Sequence changes in an antibody Fv modeled against a methyltransferase-family protein

The target is a methylated-DNA-[protein]-cysteine S-methyltransferase DNA binding domain-containing protein from Streptomycetaceae.

Target sequence: MTDSGTDDGEGALPPFAESVLDLTERIPPGRVMTYGDVAEYLGEGGPRQVGRVMALYGGAVPWWRVIRADGALLPGHEQRALARYREEGTPLRSTAGRGPARGSRAAEDLPRVDLKLARWDGR

Starting Fv, with VH and VL each numbered sequentially: VH: EVQLQESGPSLVKPSQTLSLTCSVTGVSITRYLWNWIRKFPGNKFEYMGYIGFMGETEYNPSLKSRISFTRDTSKNQFYLKLNSVTTEDTATYYCAIERLTIWGAGTTVTVSS VL: DVVMTQSPVSLPVSLGDQASISCRSSQSLLYSDGNNYLHWFLQKPGQSPKLLIYKASNRASGVPDRFSGSGSGTDFTFKISRVEAEDLGVYFCFQNFQLPVTFGGGTKLEIK

All structures here are computed, and their consequences for binding are predictions that no experiment has checked.

Round 1. With VH L33F/VL F97M, predicted binding is weaker than for the starting design, which remains the reference. VH Leu33 in CDR-H1 rests against target Leu56 and Tyr57. Phenylalanine keeps target Tyr57 and reaches Leu13, but gives up Leu56. Nearby, VH Phe53 stops packing against target Leu56 and VH Glu98 loses target Leu13 and Tyr57, although VH Tyr50 gains a hydrogen bond to target Tyr57. The larger ring may crowd a patch that leucine already fills. VL residue 97 in CDR-L3 only grazes target Pro15 in either form, but the effects of the two changes cannot be separated.

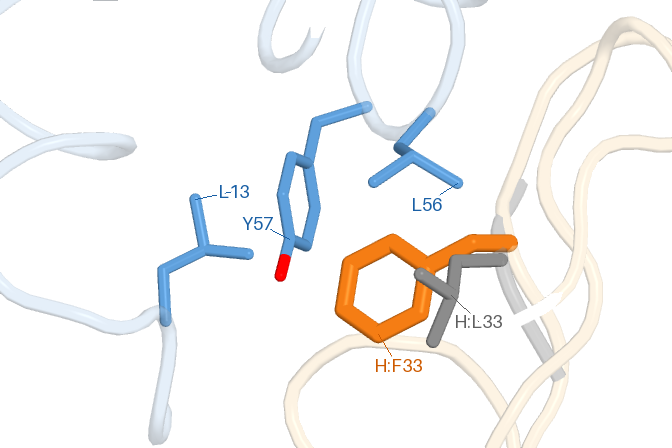
VH L33F is shown with the old side chain in gray, the new one in orange, and target Leu13, Leu56 and Tyr57 in blue. The close-ups each come from a single predicted structure, whose polar contacts are dashed; only those that persist from model to model count as bonds in the text.

Round 2. VH G52Q/I97Q sends computed binding sharply down. In the reference, VH Gly52 in CDR-H2 and VH Ile97 in CDR-H3 make only marginal contact with target Leu56 and Thr6, respectively. The variant has no reliable placement on the target, so its contacts cannot be read. Either original residue could matter by maintaining the shape of its loop, and both are retained.

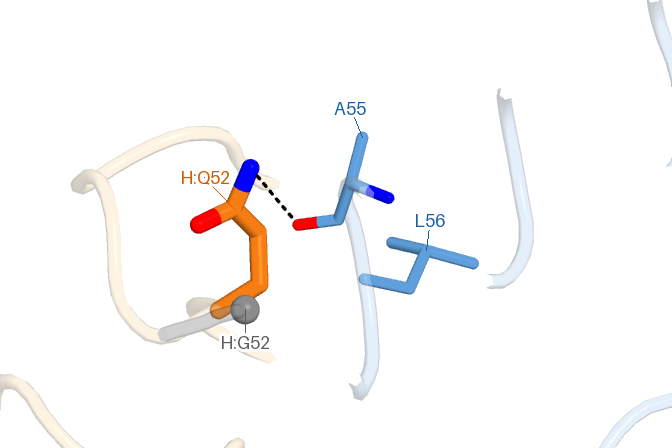
VH G52Q appears beside target Ala55 and Leu56.

Round 3. For VL Y31M, predicted affinity is much lower. VL Tyr31 in CDR-L1 lies against target Pro15 and Glu44 and hydrogen-bonds to the glutamate. Methionine, which has neither a flat ring nor a hydroxyl, keeps only the proline contact. The Fv also shifts, breaking the backbone hydrogen bonds from VH Arg31 to target Ala60 and from VH Arg99 to target Ala12, along with the salt bridge from VH Glu56 to target Arg52. These distant losses suggest that the tyrosine helps orient the whole Fv.

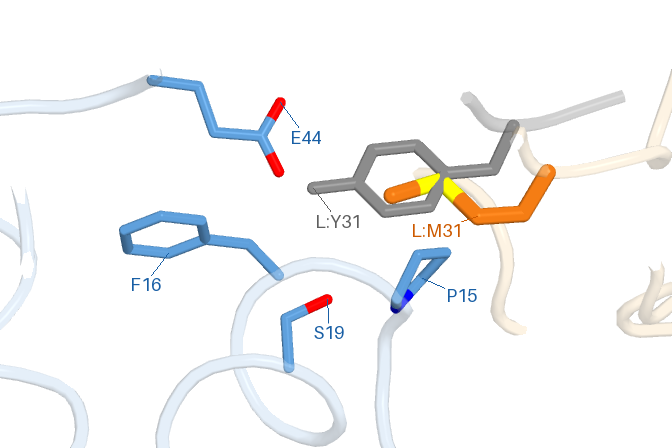
VL Y31M is drawn with target Pro15, Phe16, Ser19 and Glu44.

Round 4. The framework change VL Y54D underperforms the reference in silico by a wide margin. VL Tyr54 covers Glu10 and Gly11 in the target's N-terminal loop, whereas the aspartate variant yields no trustworthy complex. Glycine leaves its backbone exposed, offering a surface on which an aromatic ring can lie. A short, charged side chain probably cannot replace that packing.

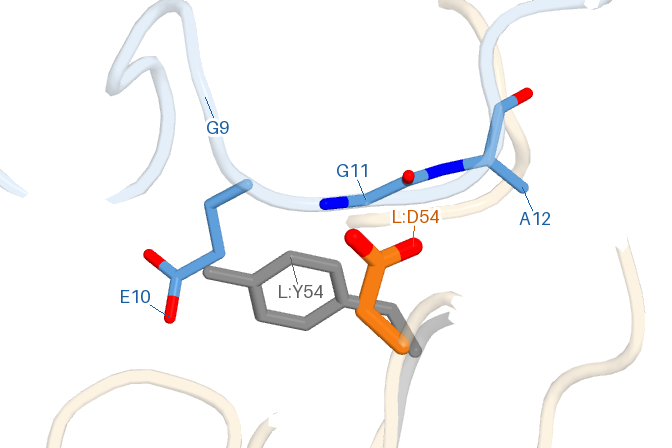
VL Y54D is superimposed on the reference pose, with target Gly9, Glu10, Gly11 and Ala12.

Round 5. VL S61I/F94M leaves predicted binding about the same, and the reference is kept. In CDR-L2, VL Ile61 preserves the backbone hydrogen bond to target Glu10 and replaces the serine's additional hydrogen bond with packing. In CDR-L3, VL Met94 only brushes target Ala12, against which the phenylalanine sits. Both positions appear to have some latitude, although opposing effects could be canceling.

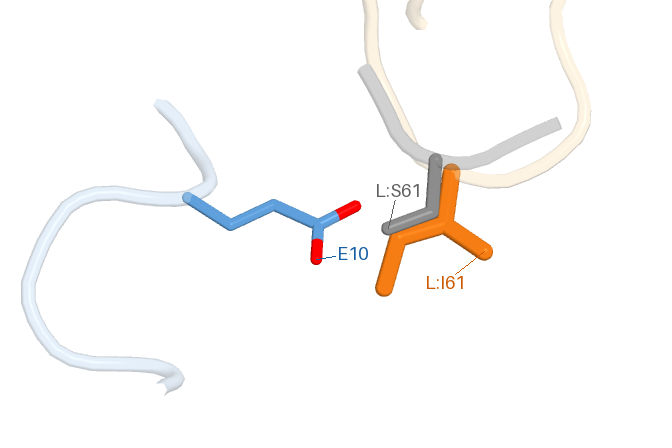
VL S61I is shown next to target Glu10.

Round 6. Predicted binding is far weaker with VL Y31L. No dependable arrangement of the complex emerges once the tyrosine's contacts with target Pro15 and Glu44 are removed. Together with methionine, leucine suggests that hydrophobicity is insufficient here. The site seems to need the ring, the hydroxyl or both.

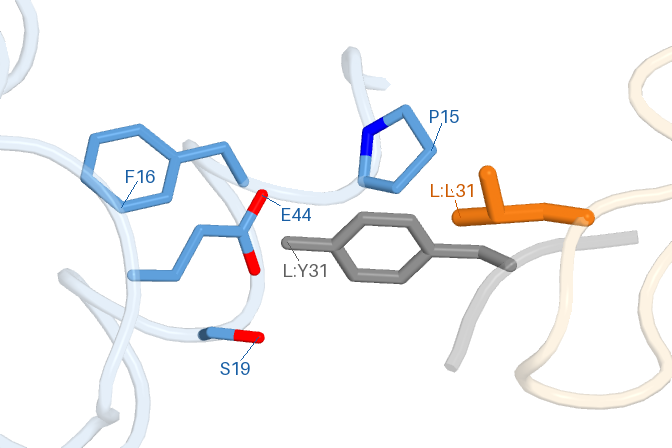
VL Y31L appears among target Pro15, Phe16, Ser19 and Glu44.

Round 7. VH G52I, made alone, greatly lowers predicted affinity. The glycine scarcely meets target Leu56, yet the isoleucine variant cannot be placed with confidence. The next residue, VH Phe53, spreads across target Ala55 through Gly59 and forms a backbone hydrogen bond with Leu56. Glycine probably supplies the clearance or backbone geometry for this close approach, an interpretation that also fits the glutamine variant in round 2.

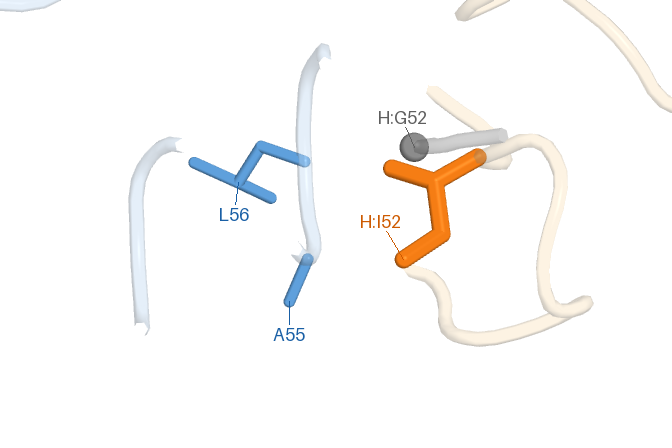
VH G52I is drawn beside target Ala55 and Leu56.

Round 8. Computed binding goes down steeply for VH T30H/VL Y31I. VH Thr30 in CDR-H1 has only a glancing contact with target Gly59, while VL Tyr31 engages target Pro15 and Glu44. The variant's binding mode is unresolved. Given rounds 3 and 6, loss of the tyrosine is a plausible cause, and the effect of the histidine remains unknown.

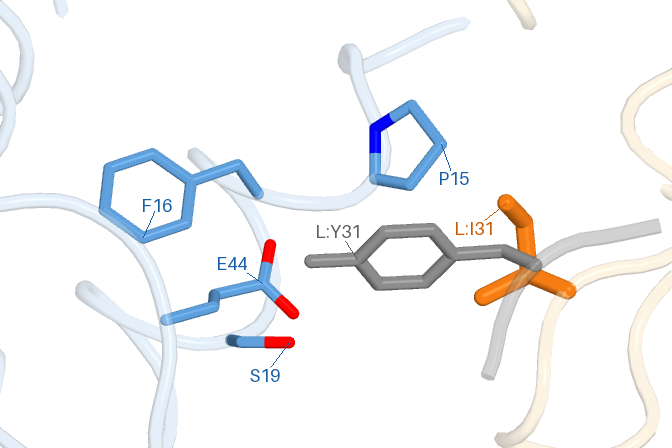
VL Y31I is shown with target Pro15, Phe16, Ser19 and Glu44.

Round 9. With VL N96G, predicted affinity is essentially unchanged, and the change is not adopted. VL Asn96 in CDR-L3 hydrogen-bonds to the backbone of target Ala12 and Leu13 and packs against Ala12. Glycine merely skims target Leu13, Pro14 and Pro15, and VH Arg99 also loses its hydrogen bond to the backbone of target Asp8. The contacts do not explain why these losses cost so little. One possibility is that the bonds only just repay the cost of stripping water from the polar groups.

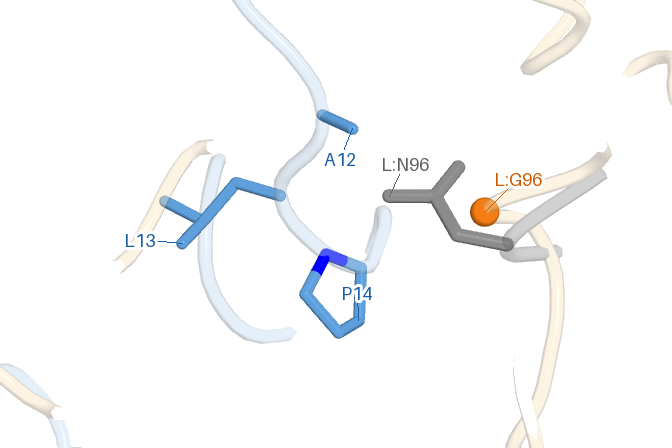
VL N96G appears alongside target Ala12, Leu13 and Pro14.

Round 10. VL Y37D/A60G strongly underperforms in silico. In the reference, VL Tyr37 in CDR-L1 contacts target Pro15, and VL Ala60 in CDR-L2 contacts target Glu10. The variant settles into no convincing pose. Aspartate removes an aromatic partner for the proline and brings negative charge toward an acidic stretch of the target, while glycine removes a methyl group and may loosen its loop. Either change could be responsible.

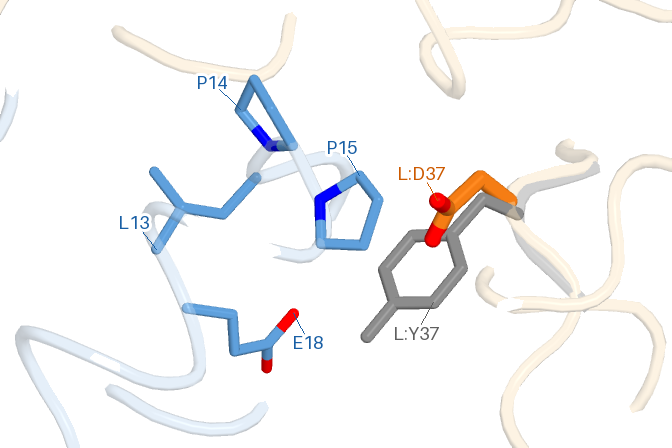
VL Y37D is superimposed on the reference pose, with target Leu13, Pro14, Pro15 and Glu18.

Round 11. For VL Y54R, predicted binding is much weaker. The tyrosine's packing against target Glu10 and Gly11 gives way to a complex too uncertain to interpret. Arginine might seem a natural partner for the glutamate, but it fares as poorly as aspartate. That both charges fail suggests the position depends on the shape and aromatic surface of tyrosine.

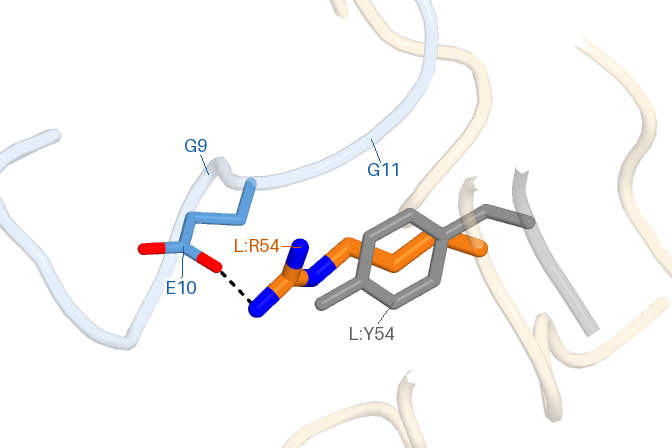
VL Y54R is drawn near target Gly9, Glu10 and Gly11.

Round 12. VH M54L/VL A60R gives higher predicted affinity and becomes the reference. In CDR-H2, VH Met54 touches target Leu74 and His77. Leucine keeps target His77 and trades Leu74 for Ala55, on the helix already engaged by VH Phe53. VL Arg60 only lightly contacts target Gly5 and Glu10, giving up the alanine's packing, and the backbone hydrogen bond from VH Arg31 to target Ala60 is lost. These contacts do not clearly account for the gain. The less flexible leucine may fit the helix better, or arginine may benefit from the acidic N-terminus of the target, but neither change is tested alone.

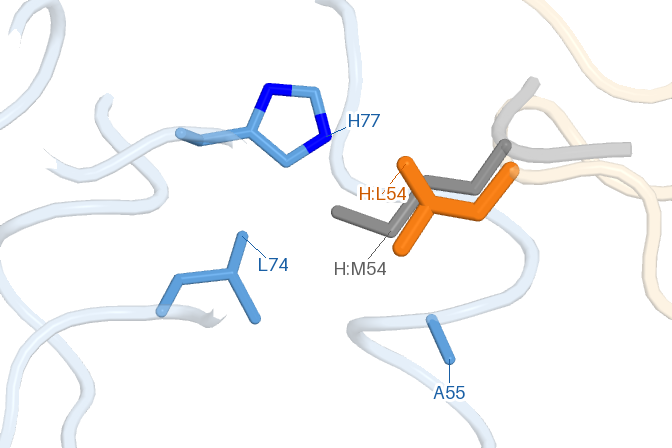
VH M54L is shown with target Ala55, Leu74 and His77.

Round 13. Adding VH E56G makes computed binding go up, and the change is carried forward. Although this CDR-H2 glutamate pairs with target Arg52 in the starting design, in the current reference it only grazes target Leu56, as does the glycine. Direct contacts therefore offer no explanation. Removing an unpaired negative charge near an acidic target, or giving the loop more conformational freedom, may help.

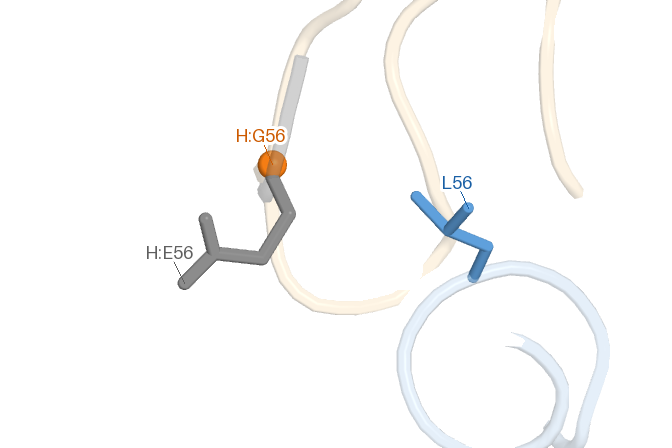
VH E56G appears beside target Leu56.

Round 14. VH L100Q/VL D33N outperforms the reference in silico and replaces it. VH residue 100 in CDR-H3 has little contact with target Ala12 before or after. In CDR-L1, VL Asp33 has no consistent partner, whereas asparagine just reaches target Glu18 and Ser19. Target Glu18 gains a hydrogen bond from VL Tyr37 and packing from both VL Tyr37 and VL Lys55, while losing its salt bridge to VH Arg99. VH Val2 also loses contact with target Thr6. Neutralizing the aspartate may let VL settle closer to target Glu18, though a contribution from the glutamine cannot be excluded.

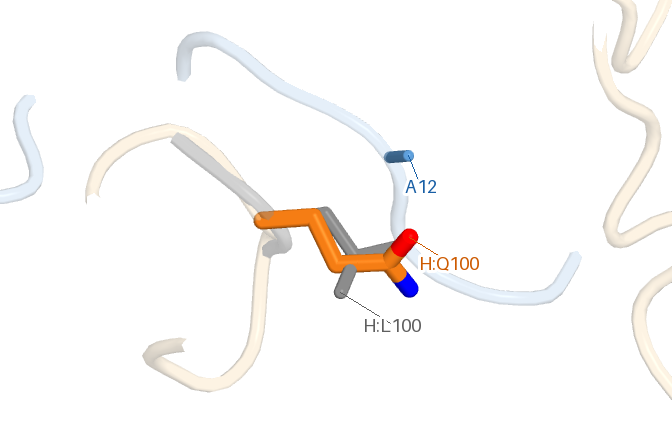
VH L100Q is drawn next to target Ala12.

The best design overall carries VH M54L/E56G/L100Q and VL D33N/A60R. Its predicted binding is far stronger than that of the starting Fv, and its interface is modeled with confidence. In this model, VL Arg60 forms a salt bridge with target Asp3, VH Arg99 forms another with target Asp7, and the backbone hydrogen bond between VH Arg31 and target Ala60 is present again.

Final Fv: VH: EVQLQESGPSLVKPSQTLSLTCSVTGVSITRYLWNWIRKFPGNKFEYMGYIGFLGGTEYNPSLKSRISFTRDTSKNQFYLKLNSVTTEDTATYYCAIERQTIWGAGTTVTVSS VL: DVVMTQSPVSLPVSLGDQASISCRSSQSLLYSNGNNYLHWFLQKPGQSPKLLIYKASNRRSGVPDRFSGSGSGTDFTFKISRVEAEDLGVYFCFQNFQLPVTFGGGTKLEIK

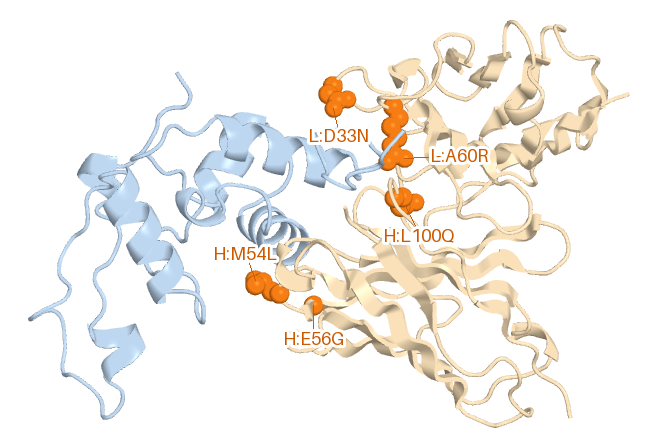
The whole final complex shows the target in pale blue and the Fv in pale orange, with side chains that differ from the start as orange spheres.

The predictions favor a binder that holds the target's N-terminal loop and the adjoining helix with aromatic side chains. The evidence is clearest for VL Tyr31, against target Pro15 and Glu44, and VL Tyr54, over target Glu10 and Gly11. VL Tyr37, at target Pro14, Pro15 and Glu18, probably belongs with them, although it is changed only as part of a pair. A second patch, target Ala55 through Gly59, takes hydrophobic and aromatic packing from VH Leu33, Tyr50, Phe53 and Leu54, with glycine favored at VH position 52.

Around these patches, the best model places basic side chains opposite target acids: VL Lys55 at Glu18, VL Arg60 at Asp3 and VH Arg99 at Asp7. VH Glu58 pairs with target Arg52, while acids without a steady partner appear better replaced by neutral residues, as at VH position 56 and possibly VL position 33. VL positions 61, 94 and 96 tolerate the changes tried. The predictions disfavor aliphatic replacements for VL Tyr31, charge of either sign at VL position 54, and added bulk at VH position 52 and perhaps VH position 33.